# Nanobody variants against a PemK/MazF family toxin

The target is a type II toxin-antitoxin system PemK/MazF family toxin from Bacillota.

Target sequence: MGRESRHSQTEAYGNGGNRMIHKGEIYITDRYRGGKKDYGRPVLVLSSSDSIRETGFALVAPMARRERFSGAPHVPVSDFKGRPYVVILERTKALPERILWANTGYLPRREMIRVEGGLCRLLEL

Starting nanobody, numbered straight along the chain like the target: EVQLVESGGGLVQAGGSLRLSCAASGFTFSSNKMTWYRQAPGKEREWVAAISSSGSTFYADSVKGRFTISRDNSKNTVYLQMNSLKPEDTAVYYCNVIVRDSSGRNYDYWGQGTQVTVSS

Computed backbone of the complex, before any changes:
């Protein structure tokens, strides 16, 4: 992924690069007050790196593994390795940046455009 | 200065085992979560395993049941025990930590990596 190659790979020897979280990345979450049921579950980042840096929060949607499409507002996607997920847009929420623990992957741009379209439909934009 | 130094890599036959170590300094180790990633030649870096400050562990599907992440806070070290190794596990393995600075910003730190080669 071209976006990841510029941000994450330059940190291979502990150079202290500013942590960058990007829209379209998939993270497992750490424990958060009241959020035990989300612990270790994948979430998709929906908001921009600039917004996350300025606010300290990321807008995210939970992801789940699915064998078939389950209808709107759920969006079936494949990550960078082709692994199938469903993005659960009605459960979109803000999480503190520190809760986004490990980057486990990302959605290719085409899949993110579909997710953004789903969100626009959900919000009647 | 935050430093992470991986070790324990090497050449091993398929089905064998290796134990990787990541020695950490320059931050409060016991308060931070630690993560292993790997990168095979010509492929993107992929997440392998993570361990919280409280010891909760998480694994990529491809390594569940074969790899075990652990930590020793007295030695500021995180470990990756790799059993039942497959040629597909061949990669450079990196440890990672996210450290919050005094301004409240989070920074990624990475080690130099250690090579694991699994021959058939």
């Amino acid at each position: 992924m071209g976006r990841e190659s510029r941000h994450s790979q330059t940190e291979a020897y502990g150079n202290g690069g500013n942590r960058m979280i990007h829209k379209g990345e998939i993270y497992i979450t750490d424990r958060y007050r009241g959020g035990k049921k989300d612990y270790g579950r994948p979430v998709l980042v929906l908001s921009s790196s600039d917004s996350i840096r300025e606010t300290g929060f990321a807008l995210v949607a939970p992801m789940a593994r699915r064998e078939r499409f389950s209808g709107a507002p759920h969006v079936p996607v494949s990550d960078f390795k082709g692994r199938p997920y469903v993005v659960i847009l009605e459960r979109t929420k803000a999480l503190p940046e520190r809760i986004l623990w490990a980057n486990t992957g990302y959605l290719p741009r085409r899949e993110m455009i579909r997710v953004e379209g789903g969100l626009c439909r959900l919000l009647e934009l | 200065e935050v430093q992470l130094v991986e070790s324990g890599g090497g050449l091993v036959q398929a089905g064998g085992s290796l134990r990787l170590s990541c020695a950490a300094s320059g931050f409060t180790f016991s308060s931070n979560k630690m993560t292993w990633y790997r990168q095979a030649p010509g492929k993107e870096r992929e997440w392998v395993a993570a361990i919280s400050s409280s010891g909760s562990t998480f694994y990529a599907d491809s390594v569940k049941g074969r790899f075990t992440i652990s930590r020793d806070n007295s030695k500021n070290t995180v470990y990756l025990q790799m059993n039942s190794l497959k040629p597909e596990d061949t990669a450079v393995y990196y440890c990672n930590v996210i450290v919050r600075d005094s301004s409240g910003r989070n920074y990624d730190y990475w080690g130099q990596g250690t090579q694991v080669t699994v021959s058939s």

The structures and binding effects on this page are all computed; none of them has been measured.

## 1. A50F and F58I

Note on A50F with F58I, two CDR2 edits to the starting design: binding is predicted to go down, by a large margin. In the baseline, A50 is a small residue resting against the target's W101, while F58 fills a pocket lined by the target's I28, Y39, G40 and W101. With both edits in place, the model finds no placement it trusts for either side chain. A likely reason is that the pair puts a bulky ring where a small residue sat and removes the ring next door, though the variant can't say which matters more. The starting design stays the baseline.

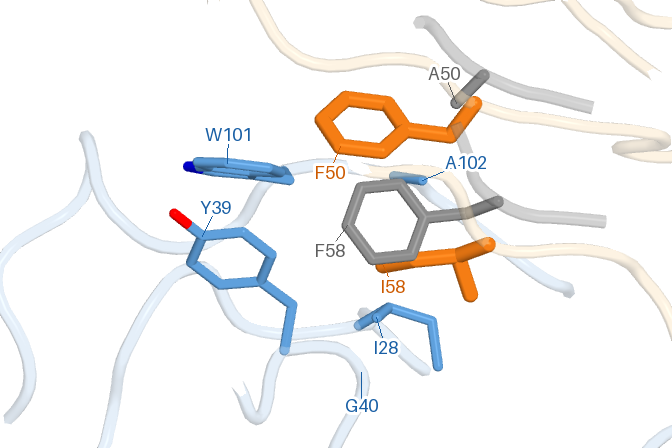
Close-up of A50F and F58I near the target's I28, Y39, G40, W101 and A102, with the old side chains gray, the new ones orange and the target's residues blue. Here and below, any dashes link polar atoms that lie close in one sampled model; a bond that most other predictions lack is treated as absent in the text.

## 2. A50I

A50I vs. the baseline: predicted weaker. This edit tests position 50 in CDR2 alone. I50 keeps the contact with the target's W101 and adds I28 and A102, so locally it looks like a gain. But the whole pose shifts. S56 loses its contact with the target's Y39, F58 lets go of I28 and G40, and the only gain elsewhere is N106 touching E97. Probably the larger side chain pushes CDR2 off a surface that the smaller alanine lets it approach. The baseline is unchanged.

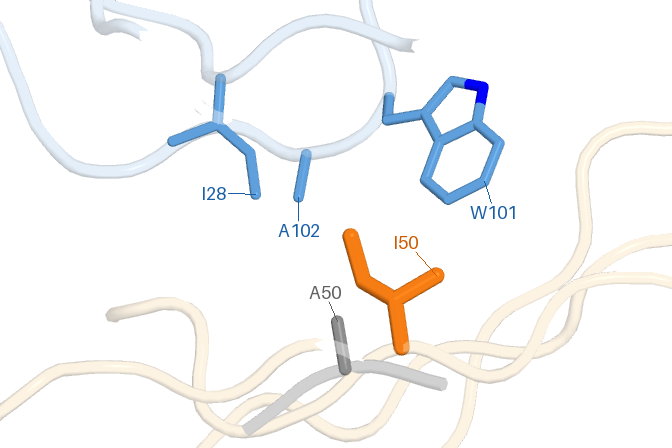
Close-up of A50I with the target's I28, W101 and A102.

## 3. K33Q and Y109D

My guess, going by the model, is that K33Q with Y109D weakens binding. K33, in CDR1, forms a salt bridge with the target's D30, lies against D30 and W101, and hydrogen-bonds to the backbone of R98. Y109, in CDR3, covers the target's N15 and G16. Neither replacement gets a dependable position. Glutamine has no charge, so it can't keep the salt bridge, and aspartate has no ring to lay over N15 and G16. Either loss could be behind the drop, and the pair doesn't separate them. The starting design remains the baseline.

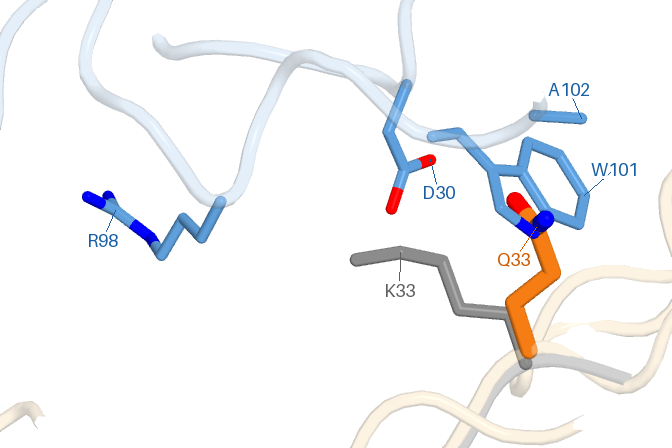
Close-up of K33Q, laid onto the earlier design's pose, with the target's D30, R98, W101 and A102.

## 4. D108A

All told, the D108A variant is predicted to bind the target much more weakly. D108 sits in CDR3, and its listed contact is a hydrogen bond between its own backbone and that of the target's G17. Alanine also has a backbone that could make this bond, yet the model can't place A108 reliably. The contacts don't explain the size of the drop: the aspartate side chain has no listed contact of its own to lose. The baseline stays as it is, with D108.

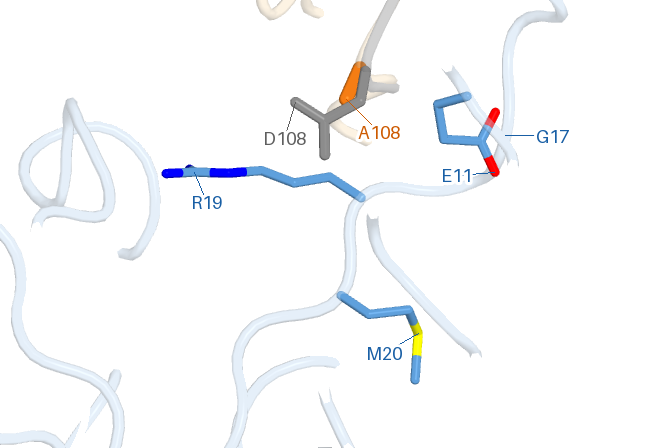
Close-up of D108A, laid onto the earlier design's pose, with the target's E11, G17, R19 and M20.

## 5. I98Y

Note on I98Y: predicted binding goes down, and a long way. I98 is a CDR3 residue that lies against the target's R19 in the baseline. Tyrosine is larger and carries a polar hydroxyl, and the model has no settled position for it. The inference here is about size: a medium, greasy side chain fits this spot, and a big ring probably doesn't. As a single edit, it does pin the loss on position 98. The baseline keeps I98.

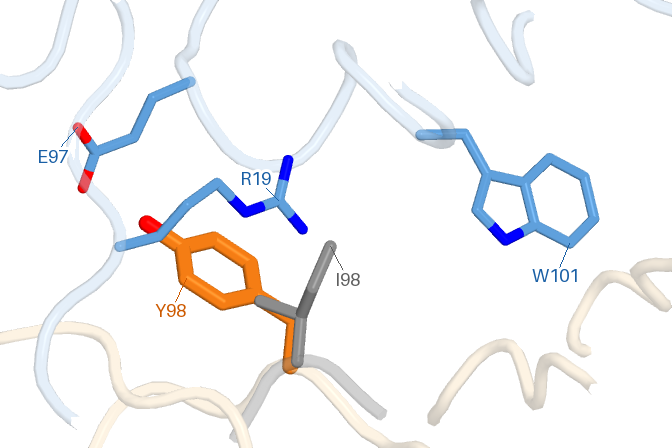
Close-up of I98Y with the target's R19, E97 and W101.

## 6. F58N and D108T

F58N with D108T vs. the baseline: predicted much weaker. F58 is the CDR2 ring set among the target's I28, Y39, G40 and W101, and D108 is the CDR3 residue joined to G17 backbone to backbone. Both new residues are left without a trustworthy pose. Asparagine is small and polar, so it is a poor stand-in for a phenylalanine among mostly hydrophobic neighbors, which may account for part of the loss. D108T may add to it, and this variant can't divide the blame. The starting design is still the baseline.

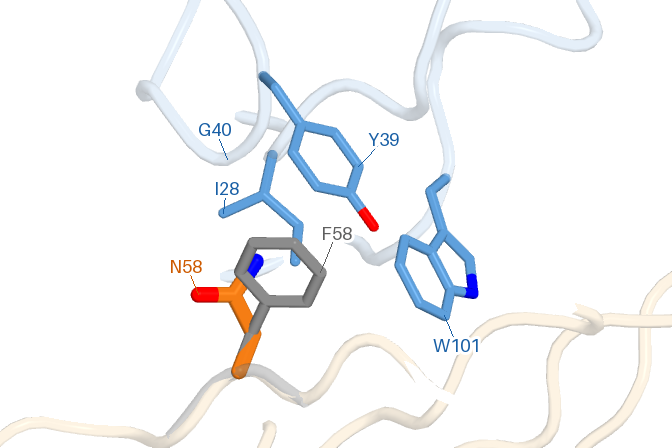
Close-up of F58N, laid onto the earlier design's pose, with the target's I28, Y39, G40 and W101.

## 7. Y107R

My guess, again from the model, is that Y107R weakens binding, and by a lot. Y107 is in CDR3 and lies over the target's G16, G17 and N18, a loop with little side chain of its own. Arginine swaps the flat ring for a long, charged chain, and the prediction gives it no clear resting place. The likely reason is the loss of the ring, since the glycines offer no charge for arginine to pair with. The baseline keeps Y107.

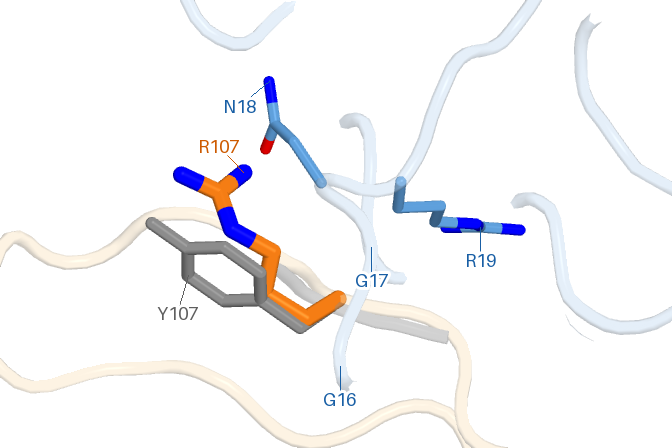
Close-up of Y107R, laid onto the earlier design's pose, with the target's G16, G17, N18 and R19.

## 8. S52L

All told, the S52L variant is predicted to bind the target far more weakly. S52 is a small CDR2 residue in contact with the target's W101. Leucine is hydrophobic and might seem a natural partner for a tryptophan, but the model can't settle where it goes. Bulk is the probable problem, as with A50I at another CDR2 position facing W101. The baseline is unchanged.

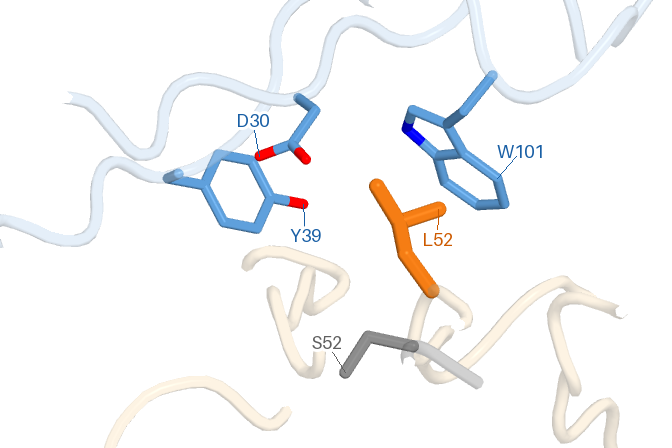
Close-up of S52L with the target's D30, Y39 and W101.

## 9. D108R and Y109F

Note on D108R with Y109F: binding is predicted to go down sharply. These are neighbors in CDR3. D108 holds the target's G17 through a backbone-to-backbone hydrogen bond, and Y109 covers N15 and G16. After the edits, neither residue has a pose worth reading. Y109F only removes a hydroxyl, while D108R reverses a charge and adds a lot of length, so D108R is the more drastic change. That doesn't prove it is the cause. The starting design remains the baseline.

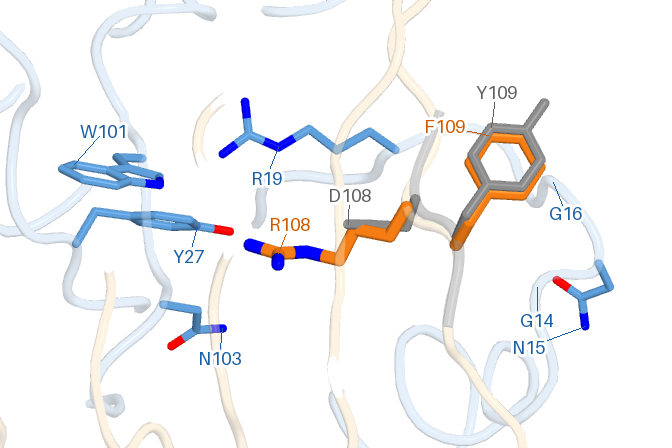
Close-up of D108R and Y109F, laid onto the earlier design's pose, with the target's G14, N15, G16, R19, Y27, W101 and N103.

## 10. S56A and F58L

S56A with F58L vs. the baseline: predicted much weaker. Both are in CDR2. S56 touches the target's Y39 and hydrogen-bonds to it, and F58 reaches Y39 too, along with I28, G40 and W101. The model is unsure of both replacements. Alanine has no hydroxyl to hydrogen-bond with, and leucine is greasy but has no ring, so the edits probably weaken the same patch around Y39 together. The baseline doesn't move.

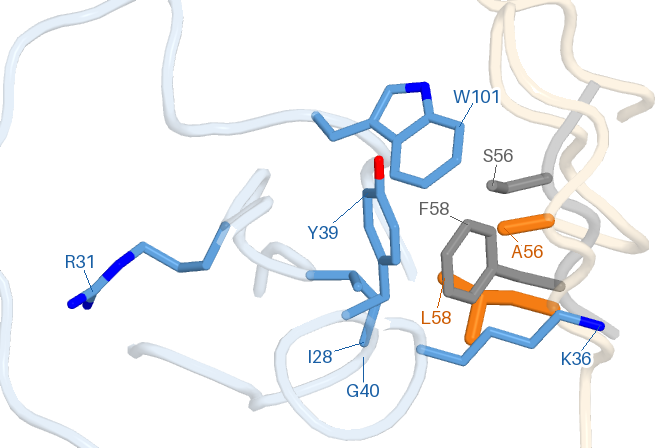
Close-up of S56A and F58L with the target's I28, R31, K36, Y39, G40 and W101.

## 11. K33V and F58I

My guess, on the model's evidence, is that K33V with F58I weakens binding by a large margin. K33V removes the CDR1 charge that pairs with the target's D30, and F58I takes the CDR2 ring away from I28, Y39, G40 and W101. Neither new side chain is placed with any certainty. F58I also appears in the first variant, which drops just as heavily. That makes the missing ring a suspect, but F58I has company both times. The baseline is still the starting design.

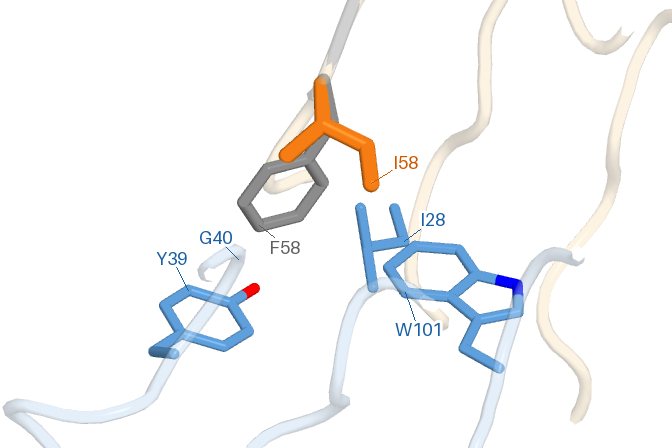
Close-up of F58I, laid onto the earlier design's pose, with the target's I28, Y39, G40 and W101.

## 12. K33G and Y107F

All told, the K33G and Y107F variant is predicted to bind the target more strongly. G33, in CDR1, gives up the salt bridge with the target's D30 and the hydrogen bond to R98's backbone, keeping only a faint touch on W101. In CDR3, F107 still covers G16 and N18 but loses G17. Elsewhere D61 reaches R83 and I98 reaches W101, while E44 no longer lies against Y106. These small trades don't really explain the gain, and the two edits can't be scored separately. They do suggest that the K33 salt bridge is dispensable. Both edits carry forward into the new baseline.

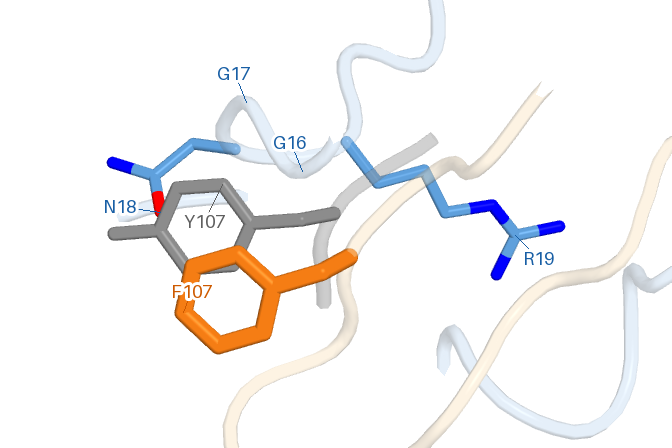
Close-up of Y107F with the target's G16, G17, N18 and R19.

## 13. F58N and F107Y

Note on F58N with F107Y, made on the new baseline: binding is predicted to go down by a large margin. F107Y restores the starting tyrosine over the target's G16 and N18. F58N again puts a small polar residue among I28, Y39, G40 and W101. The model can't fix either side chain in place. Since tyrosine is the original residue at 107, the loss of the ring at 58 looks the likelier cause, though the variant doesn't isolate it. The baseline keeps F58 and F107.

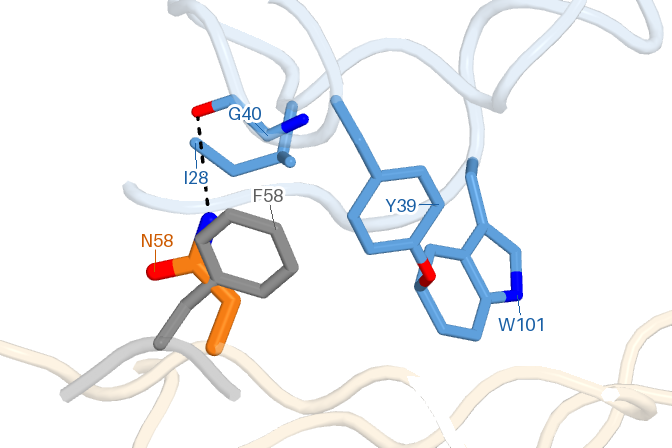
Close-up of F58N with the target's I28, Y39, G40 and W101.

## 14. F58M and Y109N

F58M with Y109N vs. the baseline: predicted much weaker. Methionine is hydrophobic and fairly long, so F58M is a gentler test of the CDR2 pocket formed by the target's I28, Y39, G40 and W101. Y109N takes the CDR3 ring off N15 and G16. Neither replacement gets a reliable pose. Both edits remove an aromatic ring, which is the simplest reading of the drop, with the blame still shared. Nothing carries forward.

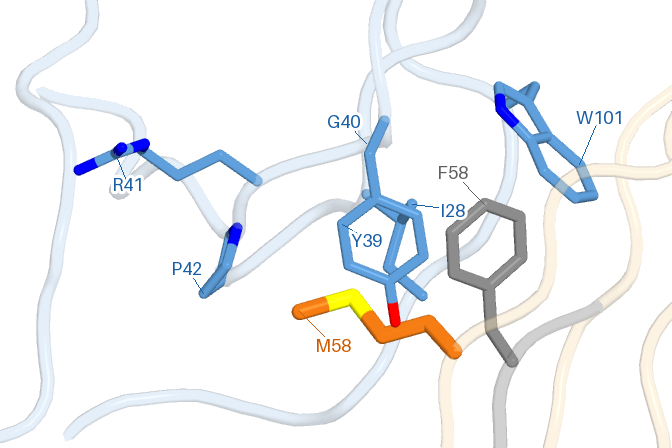
Close-up of F58M with the target's I28, Y39, G40, R41, P42 and W101.

## 15. T35F and Y109H

My guess, following the prediction, is that T35F with Y109H weakens binding heavily. T35 is a CDR1 residue that only grazes the target's W101 and A102, and Y109 lies over N15 and G16 from CDR3. Phenylalanine is much larger than threonine, and the model finds no firm place for it, or for H109. Crowding at 35 is a reasonable inference, but the histidine may contribute as well. The baseline keeps T35 and Y109.

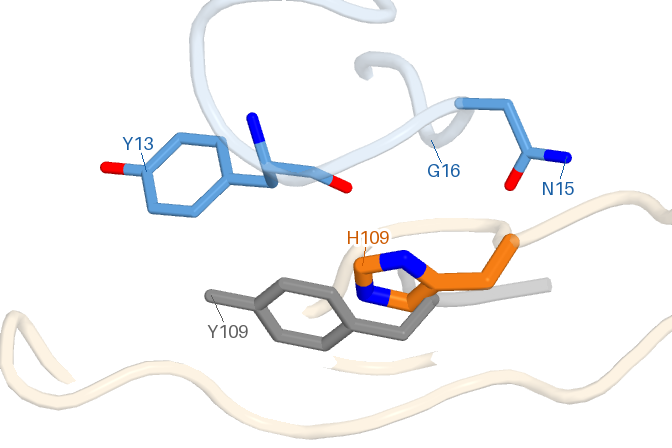
Close-up of Y109H with the target's Y13, N15 and G16.

## 16. D108A

All told, the D108A variant, now built on the baseline with G33 and F107, is predicted to bind the target more strongly. A108 keeps the backbone-to-backbone hydrogen bonds with the target's G16 and G17 and adds a contact with R19. E44 regains Y106, while I98 loses W101. Those bonds don't need the aspartate side chain, so its removal probably costs little here. The same edit drops heavily on the starting design, so its effect depends on the surrounding sequence, and the contacts don't show why. D108A joins the baseline.

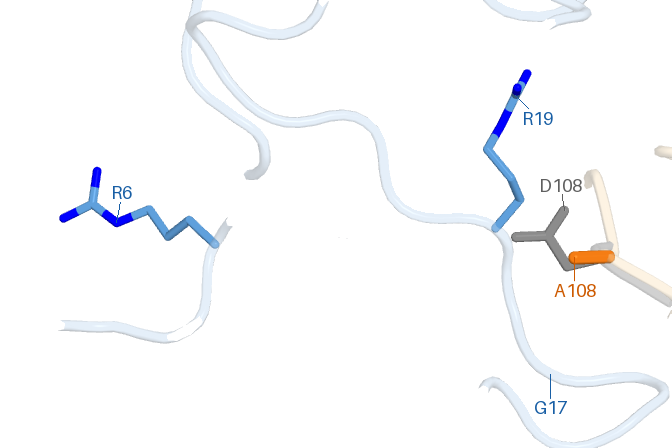
Close-up of D108A with the target's R6, G17 and R19.

## 17. N106T and F107Y

Note on N106T with F107Y: binding is predicted to go up. Both are in CDR3. N106 holds the target's R19 backbone to backbone. T106 keeps that bond, adds hydrogen bonds to R19 and E97, and lies against R19, E97 and R98. Y107 covers G16, G17 and N18, just as F107 does. I98 regains W101, but F58 loses it, and A108 gives up G17's backbone and its contact with R19. The new contacts at 106 probably outweigh those losses, though the edits come as a pair. Both carry forward.

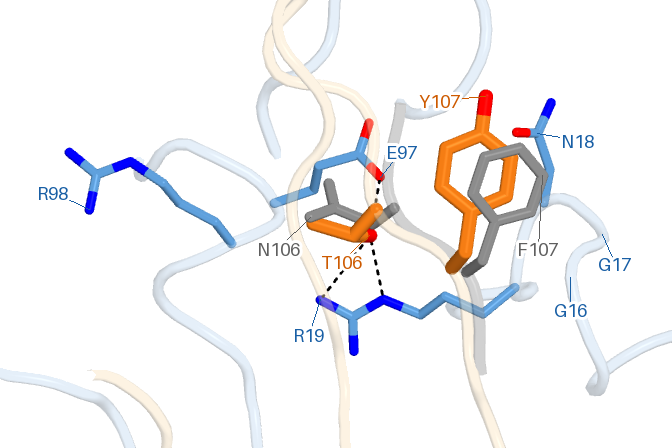
Close-up of N106T and F107Y with the target's G16, G17, N18, R19, E97 and R98.

## Final design

The last baseline is the best design overall, and it is predicted to bind far more strongly than the start. It differs by K33G, N106T and D108A, with position 107 back to tyrosine.

Final nanobody: EVQLVESGGGLVQAGGSLRLSCAASGFTFSSNGMTWYRQAPGKEREWVAAISSSGSTFYADSVKGRFTISRDNSKNTVYLQMNSLKPEDTAVYYCNVIVRDSSGRTYAYWGQGTQVTVSS

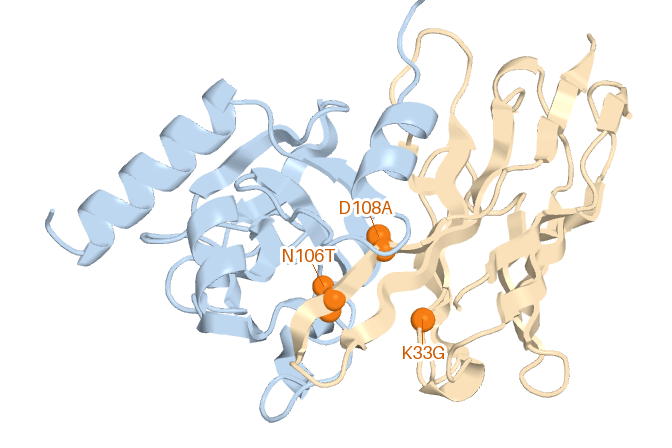
The whole final complex, target in pale blue and binder in pale orange, with the side chains that differ from the start as orange spheres.

## What this target wants from a binder

The predictions favor a CDR3 that follows the target's glycine-rich loop, N15 to R19, closely. Position 107 wants an aromatic ring: tyrosine and phenylalanine both appear in favored designs, while arginine alone costs a lot. Y109 is best left as it is, since D, F, N and H all come with losses, though always beside another edit. Position 106 suits a small polar residue that can reach R19 and E97, with threonine the best seen. Position 98 wants a medium hydrophobic residue, not a tyrosine.

In CDR2, the model favors small residues facing W101: alanine at 50 and serine at 52. Larger ones there are predicted to hurt. F58 looks like a residue to keep, since I, L, M and N all fall far behind, but none was tested alone.

Positions 33 and 108 need more caution. Glycine at 33 appears in the improved designs, while Q and V appear in weaker ones, always with a partner edit. Alanine at 108 helps only once the background has changed, so an edit that is predicted to hurt early on can be worth retrying later.

The framework supplies charge pairs that last from start to finish: E46 with the target's K81, and D61 with R65, joined by R83 in the final design. Acidic residues suit that basic edge, and the predictions give no reason to disturb them.